Reading the interface between a nanobody and a GST C-terminal domain

The target is a GST C-terminal domain-containing protein from Gammaproteobacteria, possibly a single domain of it. The site is formed by several helices and a loop near the start of the chain.

Target sequence: MVDGELVVTESAAIINYLASKVADRQLKPVDGTPLRAKYDEMCFFLLCELEQPLWTAAKHKFALAEEYRVPEILTKTVAHEFHRAQTALLLLLEKRQFAVGDSFTMADIILTHTINWAQKFEFDVEEKLLKYRDRTIERPAYARAQQKIAASS

Starting nanobody: QVQLVESGGGLVQAGGSLKVSCAASGRTISGYSMAWFRQAPGKEREFVSGILILGNTYYADSVKGRFTISRDNTKNTVSLQMDSLKPEDTAVYYCAAINVLFIFKGEPKLYDYWGQGTQVTVSS

Predicted structure:
């Protein structure tokens, strides 16, 4: 049974759509700039590389019908892929305090969400990423961004 | 550390309305997706409604069109307006918080914080 019992419903693509709908430059860099290209690169990496092992984990933990689950992959393929994605992410982040550039964007919200998700699924998360998450959730910009998006809905 | 306290439960006749609220303390709920669950005697805790960090709302099929979830980040509260109440809505209603962008309808154990619950009783 794959319907609404075990639902992971929102993708970061929907989150980016909502940010664009608000037309708030503080959440999304200006179109056609080098910073926007870096923002798009980070968002695609987060969705395609970092998040995908967590979706696979959700499938084998509870979202697939039981006959299709292979829980043994959680400590093998999934754990390996998540570790590899974190290594690549740390290279993309370099020494920056934000996911992209020098200011808070929707990419910081997506990355924070993905780190929290990984912890809930009990995967090992690199200490630098945990420290990044702790700083991010304390930023006033984090709270303001969530309020702006909620108000536009 | 977030502490959640529900209020507003009570006894109401079928067809009536009731509003339950969940007040949070310790931290602002703006960083949390929030959900209401309910548990009738002898049954498992079931999802009722959720409101994501980003404001999207979700409802169990059994309550769609009758219940409305809302949040007020300035008051640090989440509320559930329950209209057209039925006897089968009788349950203890729990508020829960989780620090990701979605809710897990079937996985109560993934939620970080839970309230103690408030009783809603709908008489026929």
């Amino acid at each position: 049974m794959v319907d609404g019992e075990l639902v992971v419903t929102e993708s970061a693509a929907i989150i980016n759509y909502l940010a664009s709908k608000v037309a708030d430059r503080q959440l999304k860099p200006v179109d056609g700039t080098p910073l926007r290209a870096k923002y798009d690169e980070m968002c695609f990496f987060l969705l395609c590389e970092l998040e995908q092992p967590l979706w696979t984990a959700a499938k084998h933990k509870f979202a697939l019908a039981e006959e299709y689950r292979v829980p043994e992959i959680l400590t093998k393929t999934v754990a390996h892929e998540f570790h590899r994605a974190q290594t690549a992410l740390l290279l993309l982040l370099e020494k920056r305090q934000f996911a992209v550039g020098d200011s808070f964007t929707m990419a910081d919200i997506i990355l924070t969400h993905t780190i929290n998700w990984a912890q809930k699924f009990e995967f090992d998360v690199e200490e630098k990423l945990l420290k990044y998450r702790d700083r991010t959730i304390e930023r006033p910009a984090y709270a303001r961004a969530q309020q702006k998006i909620a108000a536009s809905s | 550390q977030v502490q959640l306290v529900e209020s507003g439960g009570g006894l109401v006749q079928a067809g009536g309305s009731l509003k339950v609220s969940c007040a949070a303390s310790g931290r602002t709920i703006s960083g949390y997706s929030m959900a209401w669950f309910r548990q009738a005697p002898g049954k498992e805790r079931e999802f009722v409604s959720g409101i994501l960090i980003l404001g999207n709302t979700y409802y169990a099929d059994s309550v769609k069109g009758r219940f409305t979830i809302s949040r007020d980040n300035t008051k640090n509260t989440v509320s559930l307006q329950m209209d057209s109440l039925k006897p089968e809505d009788t349950a203890v209603y729990y508020c829960a918080a989780i620090n990701v962008l979605f809710i897990f309808k079937g996985e109560p154990k993934l939620y970080d914080y839970w309230g103690q619950g408030t009783q809603v009783t709908v008489s026929s």

Numbering runs sequentially along each chain, with no antibody scheme. Every structure and change in binding here is predicted by a computational model, not measured.

At the start, the nanobody's CDR3 loop lies against target H113, N116, W117, K120 and F62, while CDR1 and CDR2 reach target Q146. Each design makes swaps in the incumbent, the best binder so far, and is compared with it.

Problem: What does G55S, adding a small hydroxyl side chain to CDR2, do?

Solution: Predicted binding is about the same. The glycine has no steady contact, and serine only grazes target A150 and S153, apparently too lightly to matter. The incumbent stays.

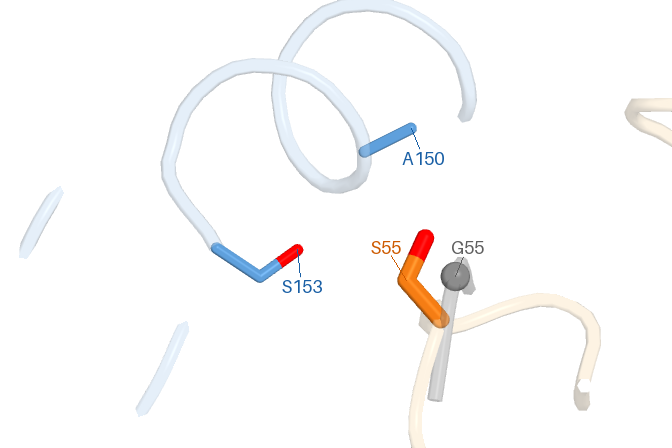
G55S beside target A150 and S153; in the close-ups, old side chains are gray, new ones orange and target residues blue. These views use one predicted model apiece and draw its polar contacts as dashes; the text counts only contacts that most of the models share.

Problem: How does CDR1 take S30G and G31Y together?

Solution: The design comes out far behind in the prediction and is dropped. Binder S30 hydrogen-bonds through its backbone to target Q146, and G31 skims Y142 and Q146; the variant has no reliable pose. Extra flexibility at 30 or crowding at 31 could be responsible.

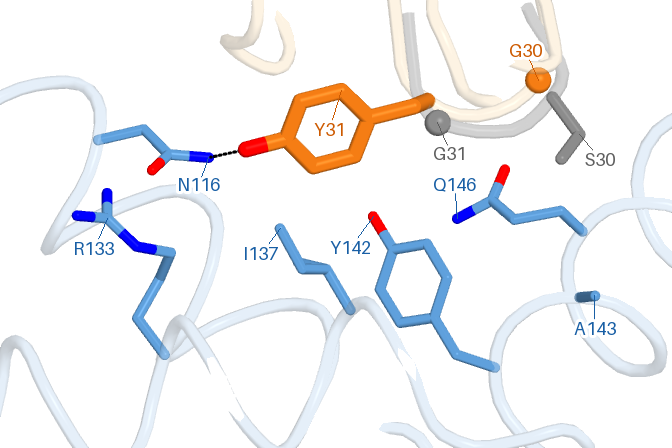
S30G and G31Y with target residues including Y142, A143 and Q146.

Problem: What follows from N56L and Y58T in CDR2?

Solution: The prediction hardly moves, so neither is kept. Binder N56 brushes target L18 and Y58 rests on T9, whereas neither replacement holds a contact. Elsewhere, binder F104 gains target W117 and K105 loses V7. The tyrosine's packing seems dispensable here.

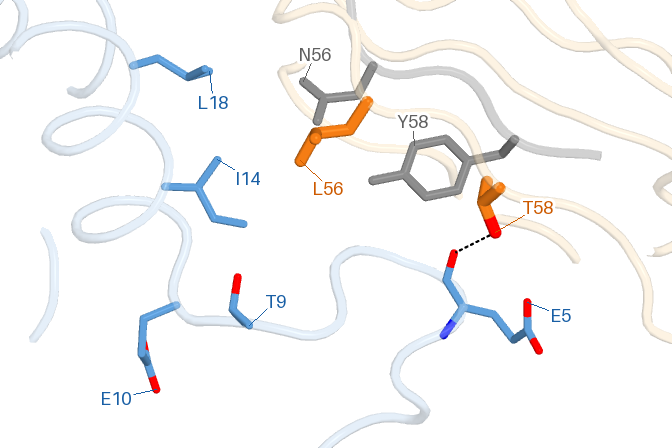
N56L and Y58T near target T9, E10 and L18.

Problem: What about I29S in CDR1 with F102I in CDR3?

Solution: Predicted binding is stronger, and this becomes the incumbent. Position 29 has no steady contact before or after. At 102, isoleucine keeps phenylalanine's packing on target H113 and W117 but trades V8 for W55. Binder F104 also gains W117, while Y58 leaves T9. A compact branched side chain may fit better among these rings, though neither swap is tested alone.

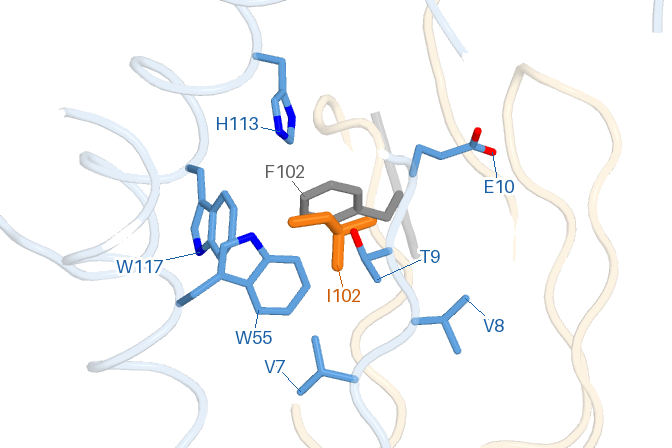
F102I among target V8, W55, H113 and W117.

Problem: How does K105M, removing a charge from CDR3, fare?

Solution: It falls far behind in the prediction and is discarded. The lysine only just reaches target E5, yet with methionine the model cannot place the binder confidently. Attraction to that glutamate may matter more than the light contact suggests.

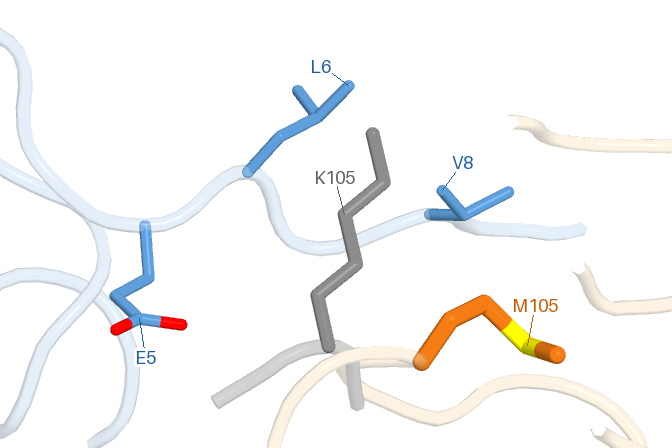
K105M laid onto the earlier pose, near target E5, L6 and V8.

Problem: What happens with G106L, one position further along CDR3?

Solution: Predicted binding is weaker, so glycine stays. Leucine presses on target E5, which glycine merely skims, and binder Y58 gains a hydrogen bond to T9. The added contacts do not explain the loss; the loop may need glycine's backbone freedom.

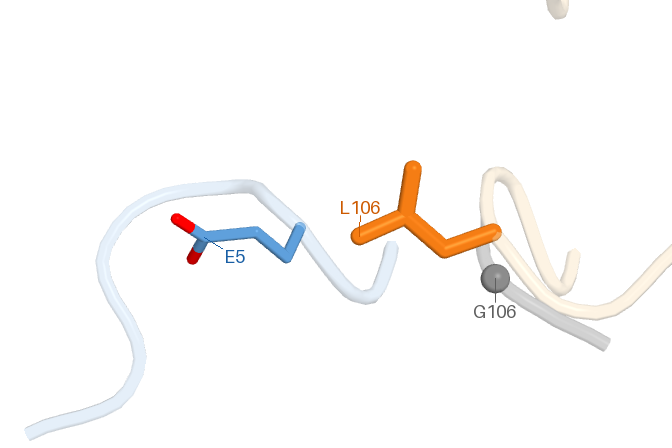
G106L next to target E5.

Problem: What do G106D and L110F do to CDR3?

Solution: The pair is rejected, with predicted binding much weaker. Binder G106 sits by target E5, and L110 both packs on K120 and hydrogen-bonds to it through the backbone. No dependable pose remains. Losing glycine, placing an acid near E5 or enlarging 110 could each contribute.

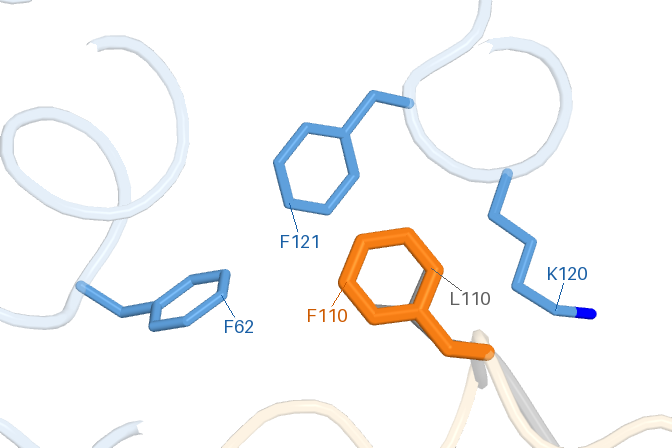
L110F laid onto the earlier pose, with target F62, K120 and F121.

Problem: How does N99W, exchanging a CDR3 amide for a large ring, turn out?

Solution: It comes out far behind in the prediction, and asparagine is retained. Binder N99 packs against target N116, bonds to it through the backbone and also hydrogen-bonds to K120. Tryptophan leaves the pose uncertain, probably because it is too bulky for this polar spot.

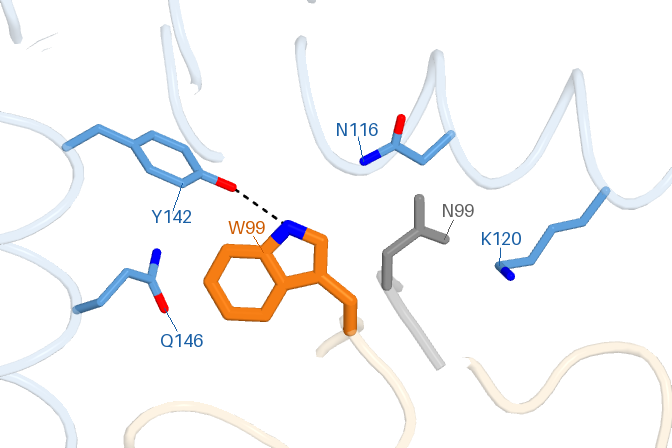
N99W with target N116, K120, Y142 and Q146.

Problem: What if L101G strips a side chain from CDR3?

Solution: The design is roughly level in the prediction, and the incumbent stands. Leucine packs on target I15 and H113, with a backbone hydrogen bond to H113. The glycine variant docks differently, pairing its backbone with target D124. The tie therefore does not show that leucine is dispensable in the original pose.

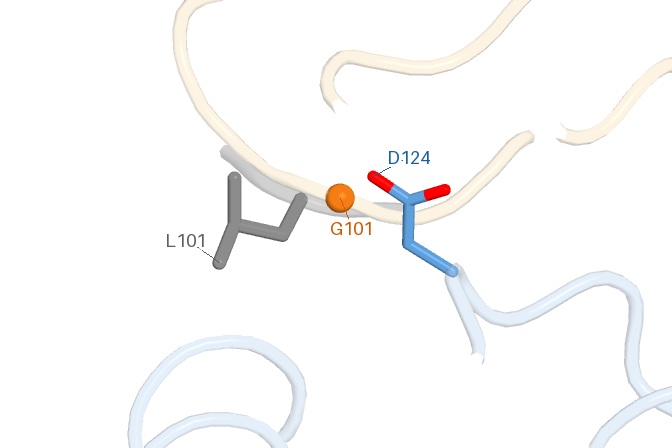
L101G and target D124, with the old binder laid onto the new pose.

Problem: What does I103L, moving a branch point in CDR3, change?

Solution: Predicted binding is essentially unchanged, and isoleucine remains. It lightly touches target L6 and V7, while leucine forms a backbone-to-backbone hydrogen bond with V7. Binder L101 loses target I15, perhaps offsetting that bond.

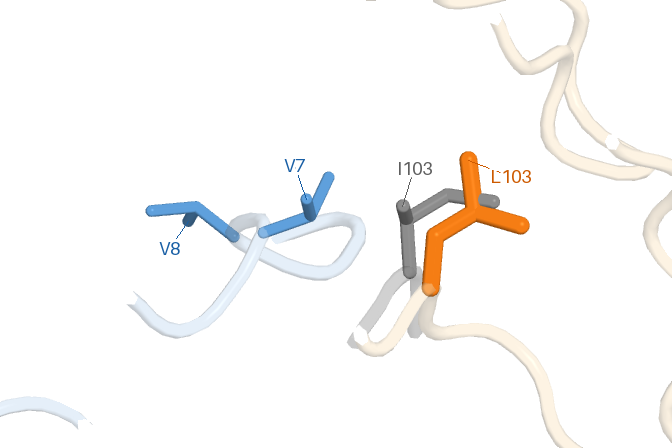
I103L alongside target V7 and V8.

Problem: How does F104H, trading one CDR3 ring for another, perform?

Solution: Predicted binding is far weaker, so phenylalanine stays. It nestles among target F62, W117 and F121, whereas histidine yields no trustworthy pose. This aromatic cluster likely suits a nonpolar ring better than a smaller, polar one.

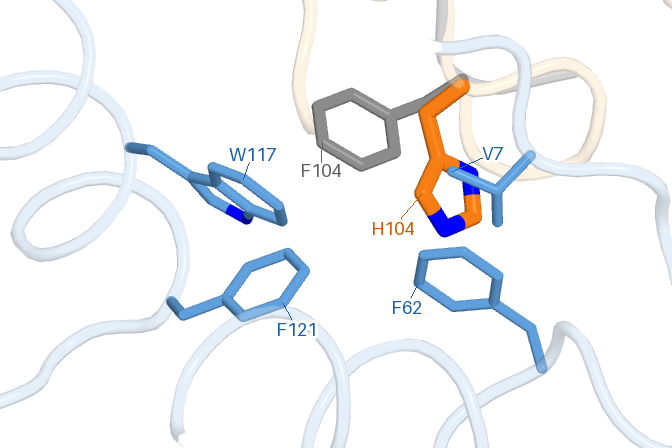
F104H laid onto the earlier pose, among target V7, F62, W117 and F121.

Problem: What comes of G106R, putting a positive charge in CDR3?

Solution: This design trails far behind in the prediction and is set aside. Arginine could in principle pair with target E5, which glycine grazes, but the model finds no convincing pose. Designs with leucine, aspartate or arginine here all lose, suggesting that space or loop shape matters more than charge.

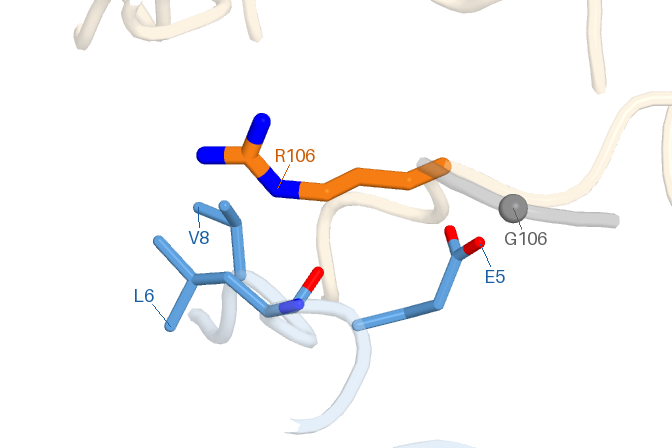
G106R laid onto the earlier pose, near target E5, L6 and V8.

Problem: What is the effect of S30Y in CDR1 with N56R in CDR2?

Solution: Predicted binding is much weaker, and both are dropped. Tyrosine lies against target Q146 and Q147, which serine only brushes. Arginine just reaches E10, where asparagine has no steady partner. These contacts neither explain the decline nor assign it to one swap.

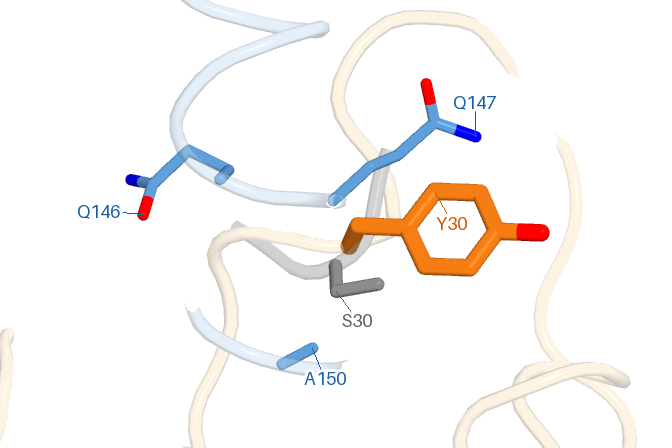
S30Y with target Q146, Q147 and A150.

Problem: Where does L54F, an aromatic swap in CDR2, lead?

Solution: It comes out ahead in the prediction and is the new incumbent. Leucine packs on target I14, I15 and L18. Phenylalanine keeps I15, reaches E10, I109, Q146 and I149, and hydrogen-bonds to E10 through its backbone. The ring plausibly fills this largely hydrophobic patch better, outweighing binder L101's loss of I15 and binder D61's approach to the like-charged target E5.

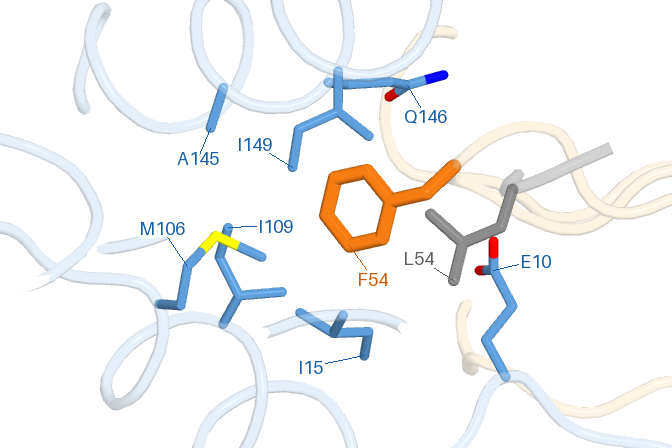
L54F with target residues including E10, I15, I109, Q146 and I149.

Problem: How does I98L, a change of shape in CDR3, compare?

Solution: Predicted binding is weaker, so isoleucine is kept. Both side chains pack on target K120, and the differences lie elsewhere. Binder I53 and F54 lose target Q146, F54 trades I109 for I14 and L18, and Y58 gains V7. Isoleucine's branching near the backbone may help set how the binder sits.

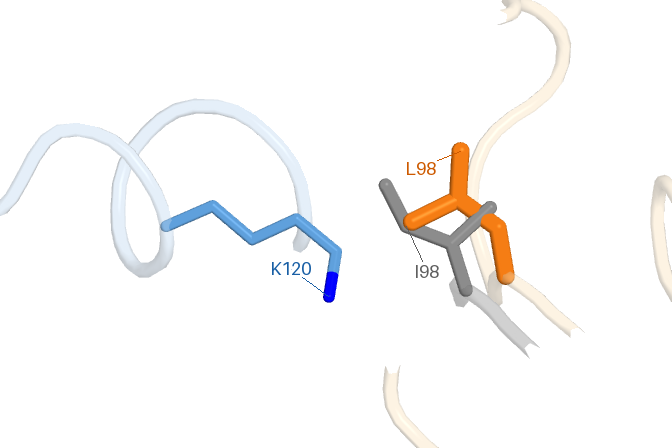
I98L against target K120.

Problem: What results from Y32F in CDR1 with L52I and I53L in CDR2?

Solution: The design moves ahead in the prediction, and all three swaps carry forward. Position 32 has no steady contact either way, and 52 lets go of target T9 and E10. L53 extends the packing on Q146 to I149 and A150. Binder R71 and N73, in the framework, hydrogen-bond to target S153 and the A150 backbone respectively, while F54 trades I109 and Q146 for L18. A closer grip on the target's last helix may explain the gain, but no single swap can be credited.

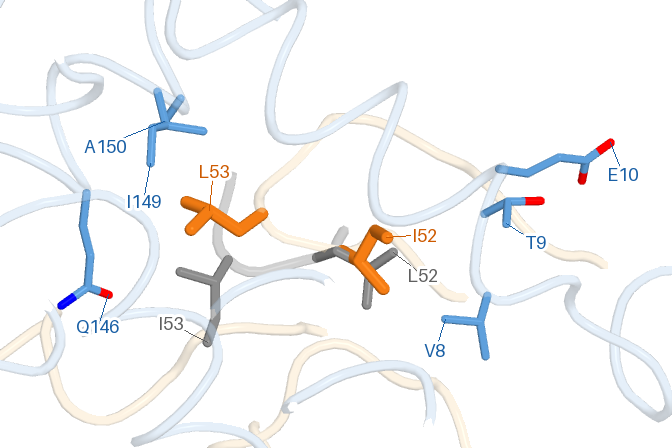
L52I and I53L with target residues including T9, E10, Q146, I149 and A150.

Problem: What does G31I, adding a branched side chain to CDR1, do?

Solution: Predicted binding is stronger, making this the incumbent. Isoleucine only grazes target Q146, where glycine has no steady contact. However, binder F32 now packs on target H113, R71 packs on A150, and T74's backbone bonds to Q147. Binder L53 and N73 lose A150, and F104 loses W117. The benefit is probably indirect, through a reshaped CDR1.

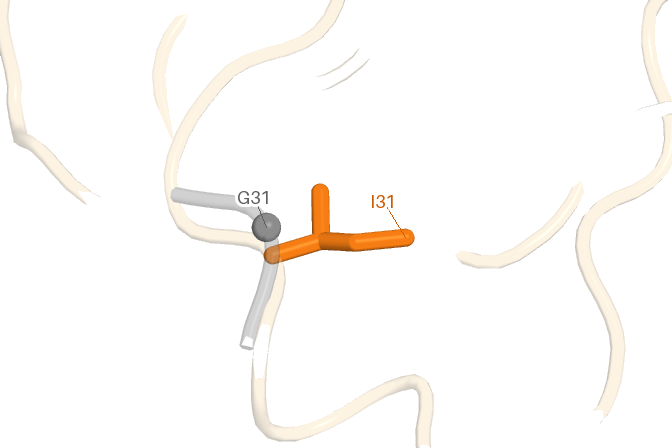
G31I, with no target residue close enough to be drawn.

That design is the best overall, carrying I29S, G31I, Y32F, L52I, I53L, L54F and F102I. Its predicted binding is far stronger than the starting nanobody's, and its interface is modelled with confidence.

Final nanobody: QVQLVESGGGLVQAGGSLKVSCAASGRTSSIFSMAWFRQAPGKEREFVSGIILFGNTYYADSVKGRFTISRDNTKNTVSLQMDSLKPEDTAVYYCAAINVLIIFKGEPKLYDYWGQGTQVTVSS

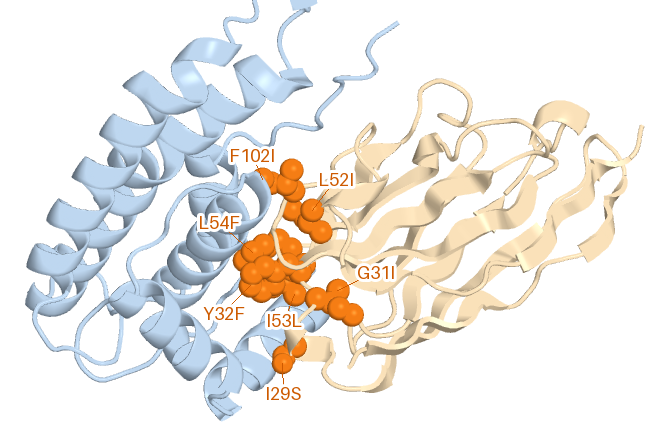
The final complex, target pale blue and binder pale orange, with side chains that differ from the start as orange spheres.

What does this target want? In CDR3, the predictions favor a small polar N99 against target N116 and K120, branched I98 beside K120, hydrophobic V100, L101 and I102 over N116, H113 and W117, and nonpolar F104 by F62 and F121. They also favor positive K105 at target E5, with glycine following it. Binder D112 forms a salt bridge with K120 in both the starting and final models, though it is never swapped.

Outside CDR3, the predictions favor aromatic F54, which ends up against target L18, M106 and I149, and isoleucine at 31. In the final model, L53 covers target Q146 and I149, F32 lies on T112, H113, Y142 and Q146, and S29 meets Y142, A143 and Q146, although these swaps are only tested in groups.

The predictions argue against bulk at binder position 99, a polar ring at 104, losing the charge at 105 and replacing glycine at 106. Both designs that alter S30 also come out far behind in the prediction, though each carries a second swap.